# Reading a nanobody's interface with a BON domain protein

The target is a BON domain-containing protein from Planctomycetota, possibly one domain of it: MTTASIDDIRPRAQAALASSPIYELRDLQVQDRSGVLLICGAVSSFYHKQLAQEVVRSVCKGIEVVNSIHVE

The starting binder is a nanobody (VHH): QVQLQESGGGLVQPGGSLRLSCAASGSIGNILYMGWYRQDPGKGRELVALIFSSGSIFYAGSVKGRFTISRDNAKNTVYLEMSSLKPEDTAVYYCNALVWTTDGILQAFWGQGTQVTVSS

Backbone model:
């Protein structure tokens, strides 16, 4: 198993959201902000906001995730 | 390559119970999550339940309190215990997993689906 950096993990987190069968998660964006992953975009419910966070956290153990998704 | 094999579907009366199983096999490096989606014909797949590698569990609101997801990590198998079944739970249930393969590819995999029918 190779050691992953945040530069490797951001694209993987983005891909995990894009590969989700839950369509609302597919357009969310993941940004690298000084070693922290920021999740951006909009979803229709707090449930989807929390689900997106767990998807990203499943990819990036040990890296802080900030959830900036808007519920609309 | 990763294969997901579902079992346990069938016909059940309202208020009844079923247990679904899904075993993952093949070129598995890490499973990030496994879970269940369901689908009516002509519609998209709807989340039912997911269990993440962290141990976090998510349920759709329509099944919370009635369905329980669990995992046997040693067997790469996920289970869905369904109780208090309603006609609206009728669907094809698909196992889903997000997996790092041994080739280092992050990929979602799906089972073939198992029919659950809740009817008098």
């Amino acid at each position: 198993m190779t050691t992953a950096s945040i530069d490797d993990i951001r694209p993987r987190a983005q891909a995990a959201l894009a590969s989700s069968p839950i369509y609302e998660l597919r357009d969310l964006q993941v940004q690298d902000r000084s070693g922290v992953l920021l999740i951006c975009g909009a979803v229709s419910s707090f449930y989807h906001k929390q689900l997106a966070q767990e998807v990203v956290r499943s990819v990036c153990k040990g890296i802080e995730v900030v959830n900036s998704i808007h519920v609309e | 390559q990763v294969q997901l094999q579902e079992s346990g579907g069938g016909l059940v009366q309202p208020g009844g119970s079923l247990r679904l199983s899904c075993a993952a096999s093949g070129s598995i490096g890490n499973i990030l999550y496994m879970g269940w989606y369901r689908q009516d014909p002509g519609k998209g797949r709807e989340l039912v339940a997911l269990i993440f590698s962290s141990g976090s569990i998510f349920y759709a609101g329509s099944v919370k309190g009635r369905f329980t997801i669990s995992r046997d990590n040693a067997k790469n198998t996920v289970y869905l215990e369904m109780s208090s079944l309603k006609p609206e739970d009728t669907a094809v249930y698909y196992c889903n997993a997000l997996v790092w393969t041994t080739d280092g590819i992050l990929q979602a995999f799906w089972g073939q689906g198992t029919q659950v029918t809740v009817s008098s």

The site comprises the target's helical residues R12, A15, A16, S19, Y47, Q50, L51, E54, V55, S58 and V59, plus loop residues P21 and I22. Every structure and outcome here is a computed prediction, not a laboratory measurement.

Numbering is sequential along each chain, without an antibody scheme. Each candidate adds one binder mutation to the running best, initially the starting design, which has no reliable pose on the target.

## 1. Y to M at position 59

With the pose uncertain, Y59 in CDR2 has no identifiable partners. Is methionine predicted to bind more weakly than the running best, or more strongly?

Probably neither; they are roughly equal. The pose stays unresolved, and Y59 remains.

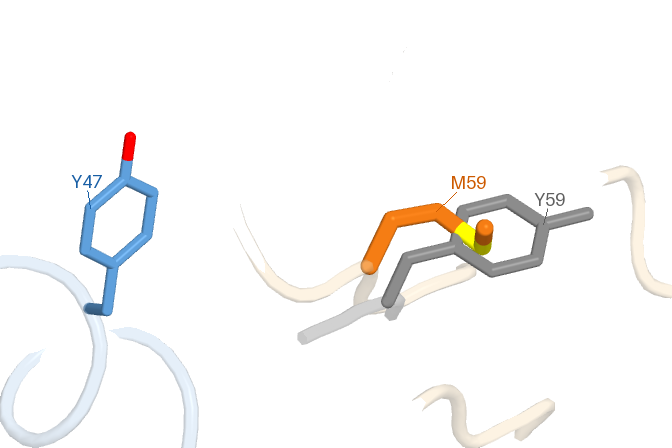
Y to M at position 59 near the target's Y47, with the old side chain gray, the new one orange and target residues blue. These views use one predicted model apiece and draw its polar contacts as dashes; the text counts only contacts that most of the models share.

## 2. S to D at position 56

S56, also in CDR2, has no dependable contacts either. Would aspartate be expected to raise or lower binding?

Lower it, most likely, so S56 stays. Repulsion from the target's E54 is conceivable, but there is no trustworthy pose to support that explanation.

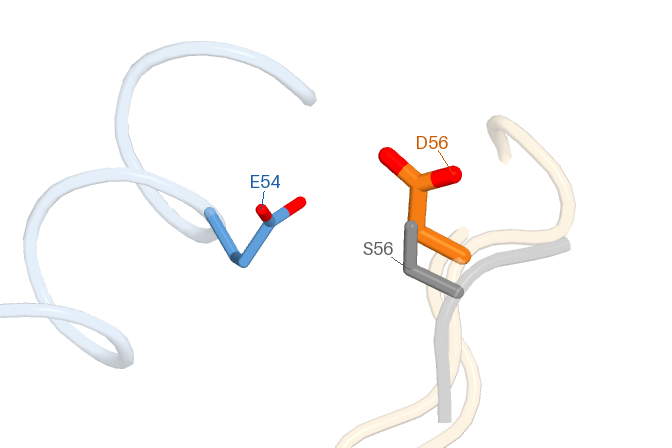
S to D at position 56, with the target's E54.

## 3. A to V at position 108

A108 lies in CDR3, its partners unknown. If the budget covers only predicted gains in binding, does valine qualify?

It qualifies; predicted binding rises greatly. A credible pose appears, with V108 against the target's S19. The two extra methyl groups may fill space that alanine leaves empty. This becomes the running best.

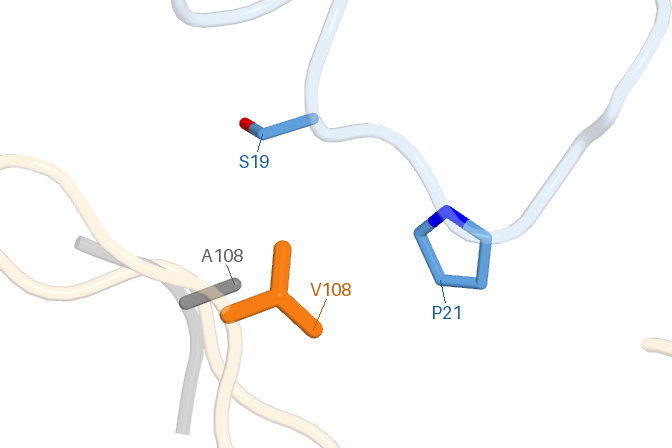
A to V at position 108, with the target's S19 and P21.

## 4. L to I at position 50

L50 in CDR2 grazes the target's L51. Does isoleucine hurt or help predicted binding?

Neither, to any clear degree. I50 makes the same glancing contact, as might be expected of an isomer. The binder's L106 also meets the target's R12, without evident benefit. L50 stays.

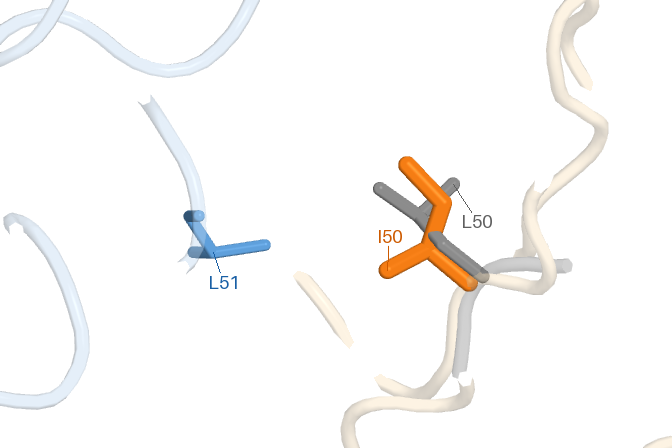
L to I at position 50, with the target's L51.

## 5. F to H at position 58

F58 in CDR2 rests against the target's Y47, Q50, L51 and E54. Would the histidine candidate be modelled as a weaker or a stronger binder?

Much weaker, most likely, and it has no reliable pose. A smaller, polar ring probably covers this patch poorly. F58 stays.

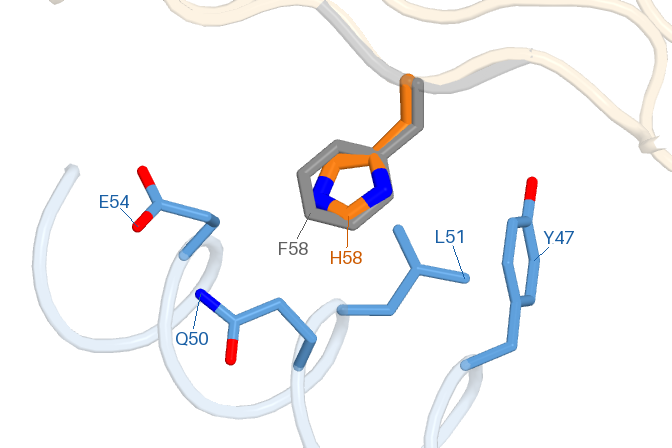
F to H at position 58, laid onto the earlier design's pose, with the target's Y47, Q50, L51 and E54.

## 6. F to T at position 52

F52 in CDR2 lies against the target's L51, E54 and V55. Should threonine raise or lower predicted binding?

Lower it, sharply. The pose becomes uncertain, perhaps because short, polar threonine cannot cover the nonpolar L51 and V55. F52 stays.

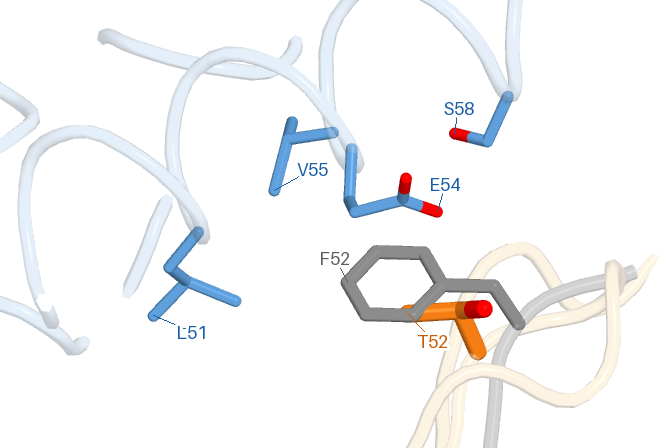
F to T at position 52, with the target's L51, E54, V55 and S58.

## 7. Y to W at position 33

Y33 in CDR1 only brushes the target's P21 and V55. Does tryptophan earn a place among candidates predicted to improve binding?

It doesn't; predicted binding falls steeply and no dependable pose remains. Such light contacts do not explain so large a loss. Y33 stays.

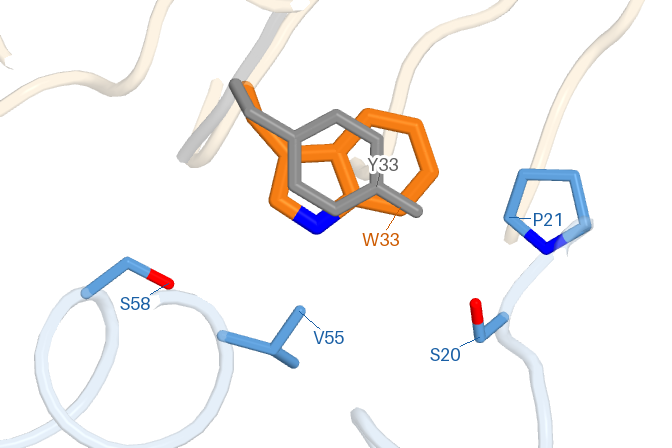
Y to W at position 33, with the target's S20, P21, V55 and S58.

## 8. F to V at position 52

The binder's F52 covers the target's L51, E54 and V55. Is valine expected to hurt or help binding?

It hurts badly in the prediction, leaving the pose unresolved. Valine is nonpolar but short, which suggests that reach matters here. F52 stays.

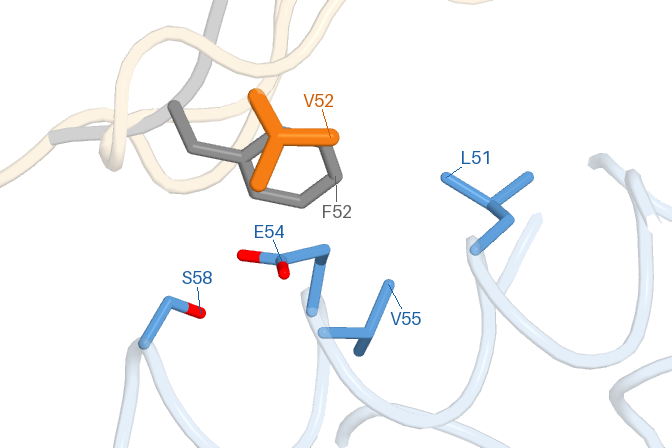
F to V at position 52, with the target's L51, E54, V55 and S58.

## 9. F to W at position 58

The binder's F58 touches the target's Y47, Q50, L51 and E54. With tryptophan, is predicted binding weaker or stronger?

Far weaker, with no convincing pose. Being aromatic seems insufficient, and the double ring may be too bulky. F58 stays.

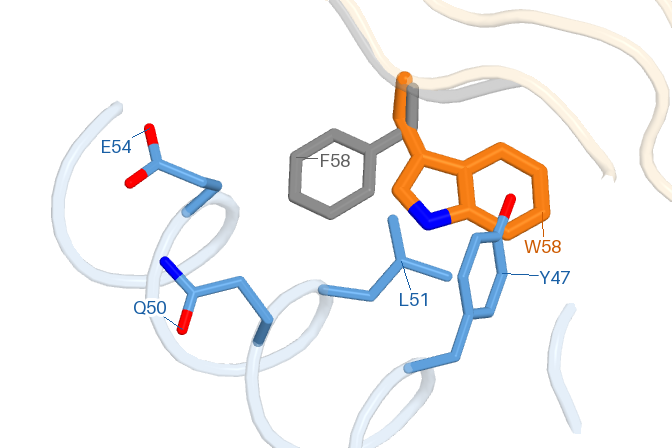
F to W at position 58, laid onto the earlier design's pose, with the target's Y47, Q50, L51 and E54.

## 10. F to N at position 52

The ring of the binder's F52 meets the target's L51, E54 and V55. Would asparagine be expected to raise or lower binding?

Lower it greatly, and the pose is no longer reliable. A short, polar amide probably offers too little nonpolar surface. F52 stays.

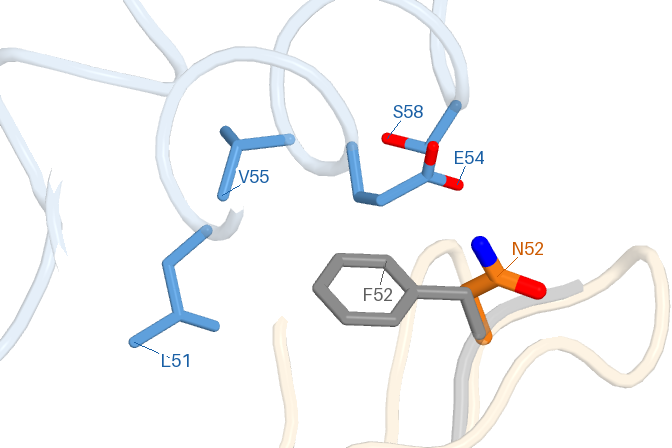
F to N at position 52, laid onto the earlier design's pose, with the target's L51, E54, V55 and S58.

## 11. S to T at position 56

In the running best, S56 touches the target's E54 and forms a hydrogen bond with it. Does threonine qualify as a predicted improvement?

It qualifies; modelled binding goes up. T56 loses the hydrogen bond but still leans on E54, and the binder's L106 gains contact with the target's R12. The added methyl may improve the fit without the negative charge aspartate brings. This becomes the running best.

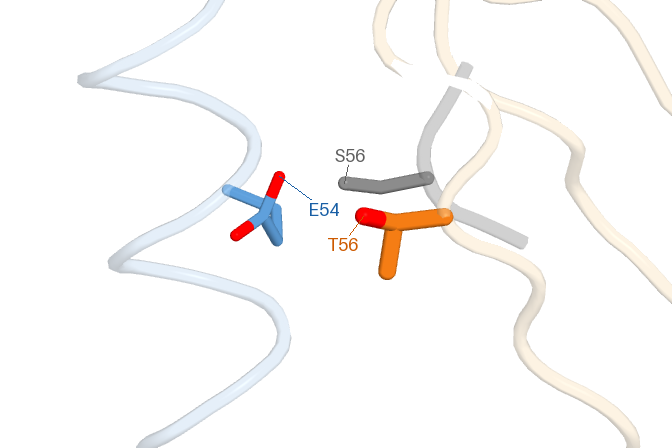
S to T at position 56, with the target's E54.

## 12. F to R at position 58

The binder's F58 still spans the target's Y47, Q50, L51 and E54. Does arginine hurt or help in the model?

It hurts severely, and no reliable pose emerges. Although arginine could in principle pair with E54, a flexible, charged chain apparently cannot replace the phenyl ring. F58 stays.

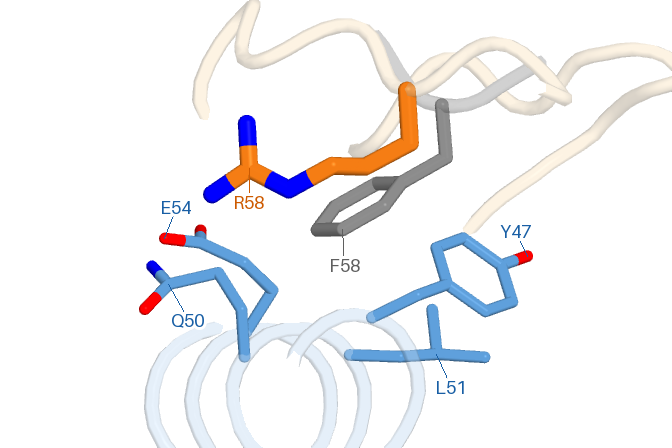
F to R at position 58, with the target's Y47, Q50, L51 and E54.

## 13. F to R at position 52

The binder's F52 sits on the target's L51, E54 and V55. Is the arginine candidate predicted to bind more weakly or more strongly?

Much more weakly, with an uncertain pose. Arginine has length, but burying its charge beside L51 and V55 is probably costly. F52 stays.

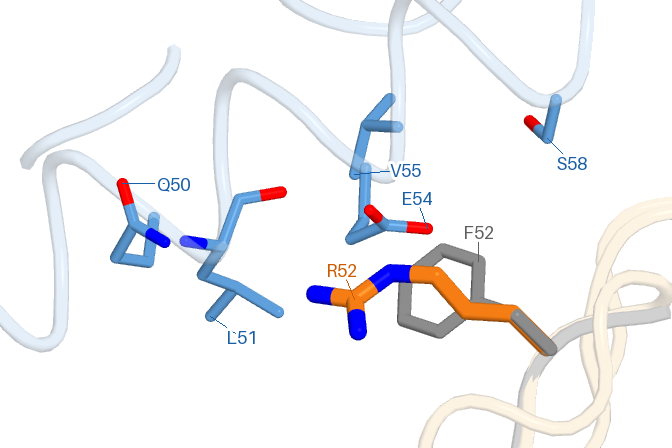
F to R at position 52, laid onto the earlier design's pose, with the target's Q50, L51, E54, V55 and S58.

## 14. F to V at position 52

This mutation now meets a binder carrying T56, in which F52 contacts the target's L51, E54 and V55. Should valine raise or lower predicted binding here?

Lower it, again by a wide margin. The pose shifts, putting V52 against the target's Q50 and E54. The binder's L32 trades the target's V59 for V55, its Y33 meets L51, and its S53 hydrogen-bonds to E54. Its Y37 loses the target's P21 and I22. The new contacts apparently cannot make up for the lost packing, and F52 stays.

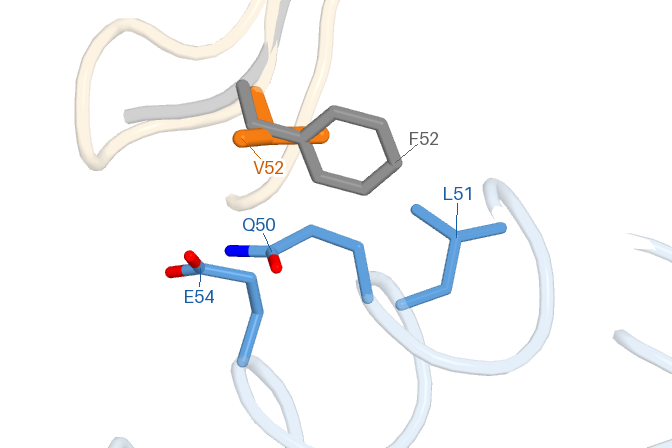
F to V at position 52, with the old binder laid onto the new pose and the target's Q50, L51 and E54.

## 15. Y to H at position 33

The binder's Y33 makes only light contact with the target's P21 and V55. On a budget reserved for predicted gains, does histidine qualify?

It doesn't; expected binding drops sharply and the pose is unresolved. With both larger and smaller rings faring poorly, tyrosine may help shape the binder's loops, though the contacts do not show this. Y33 stays.

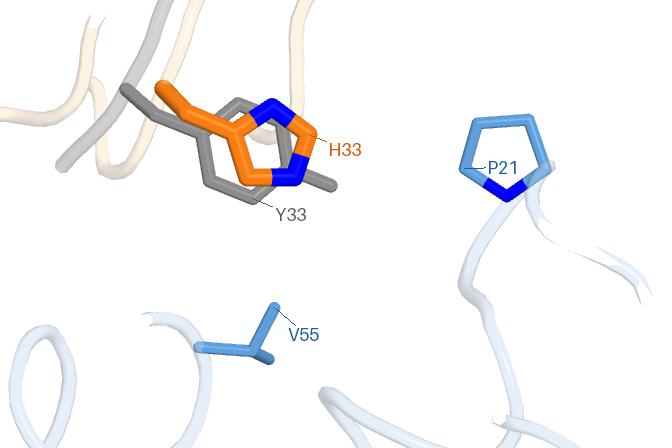
Y to H at position 33, with the target's P21 and V55.

## 16. F to M at position 52

The binder's F52 presses on the target's L51, E54 and V55. Is methionine predicted to hurt or help?

Neither; the result is about level. The pose is different, however, with M52 against the target's Y47, Q50, L51 and E54. Methionine is both long and nonpolar, which may set it apart from the other replacements. F52 stays.

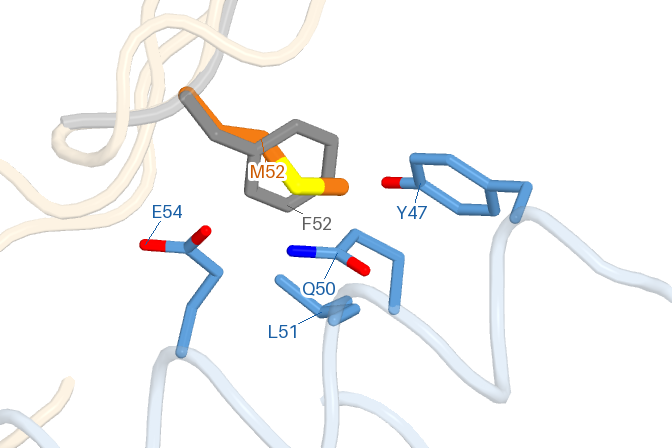
F to M at position 52, with the old binder laid onto the new pose and the target's Y47, Q50, L51 and E54.

## 17. L to Y at position 32

L32 in CDR1 rests on the target's S58 and V59. Would tyrosine give weaker or stronger predicted binding?

Stronger, most likely. Y32 keeps both partners, and the binder's L106 gains contact with the target's A15. The broader ring may cover this end of the helix better. This becomes the running best.

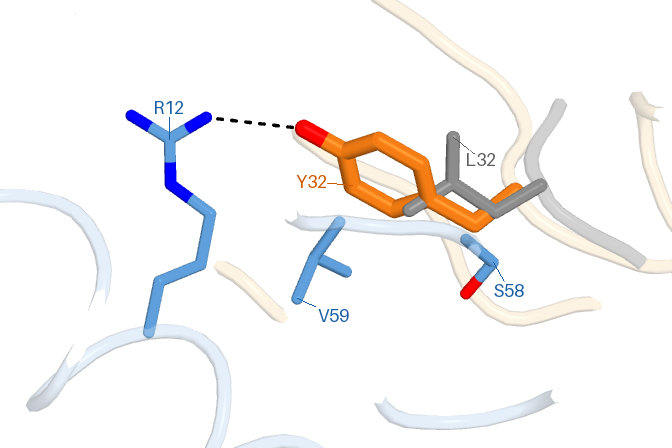
L to Y at position 32, with the target's R12, S58 and V59.

## The best design and what the target favors

The best design carries A to V at position 108, S to T at position 56 and L to Y at position 32: QVQLQESGGGLVQPGGSLRLSCAASGSIGNIYYMGWYRQDPGKGRELVALIFSSGTIFYAGSVKGRFTISRDNAKNTVYLEMSSLKPEDTAVYYCNALVWTTDGILQVFWGQGTQVTVSS

It is predicted to bind far better than the start, with a confidently modelled interface.

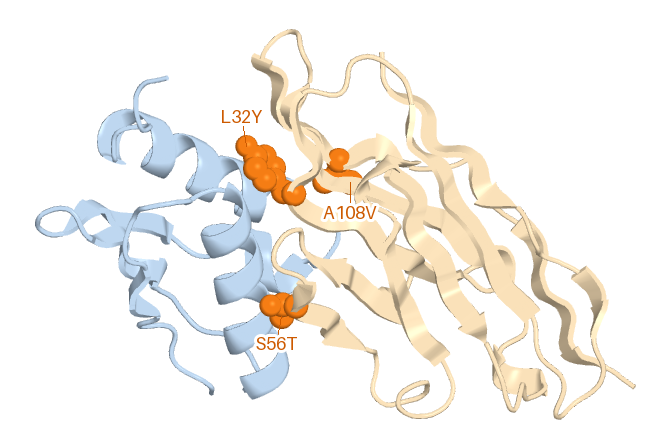
The final complex, with the target pale blue, the binder pale orange and side chains that differ from the start as orange spheres.

The predictions favor an interface built mainly on nonpolar and aromatic packing. In CDR2, phenylalanine at position 58 covers the target's Y47, Q50, L51 and E54. Position 52 favors a large nonpolar side chain: phenylalanine covers the target's L51, E54, V55 and S58, while methionine does about as well in another pose. Neutral threonine at 56 suits the target's E54. Elsewhere, the predictions favor tyrosine at 32 against the target's S58 and V59, and valine at 108 against its S19.

Other contacts appear in the model, though no mutation tests them alone. The binder's W100 meets the target's R12, and its L106 meets R12, A15 and A16. In the framework, Y37 touches the target's P21 and I22, W110 touches P21, and L47 touches Y47. The binder's Y59 hydrogen-bonds to the target's Y47 through backbone.

The predictions argue against short or charged side chains at binder position 52, histidine, tryptophan or arginine at 58, and aspartate at 56. They also favor keeping tyrosine at 33, however slight its contact with the target appears.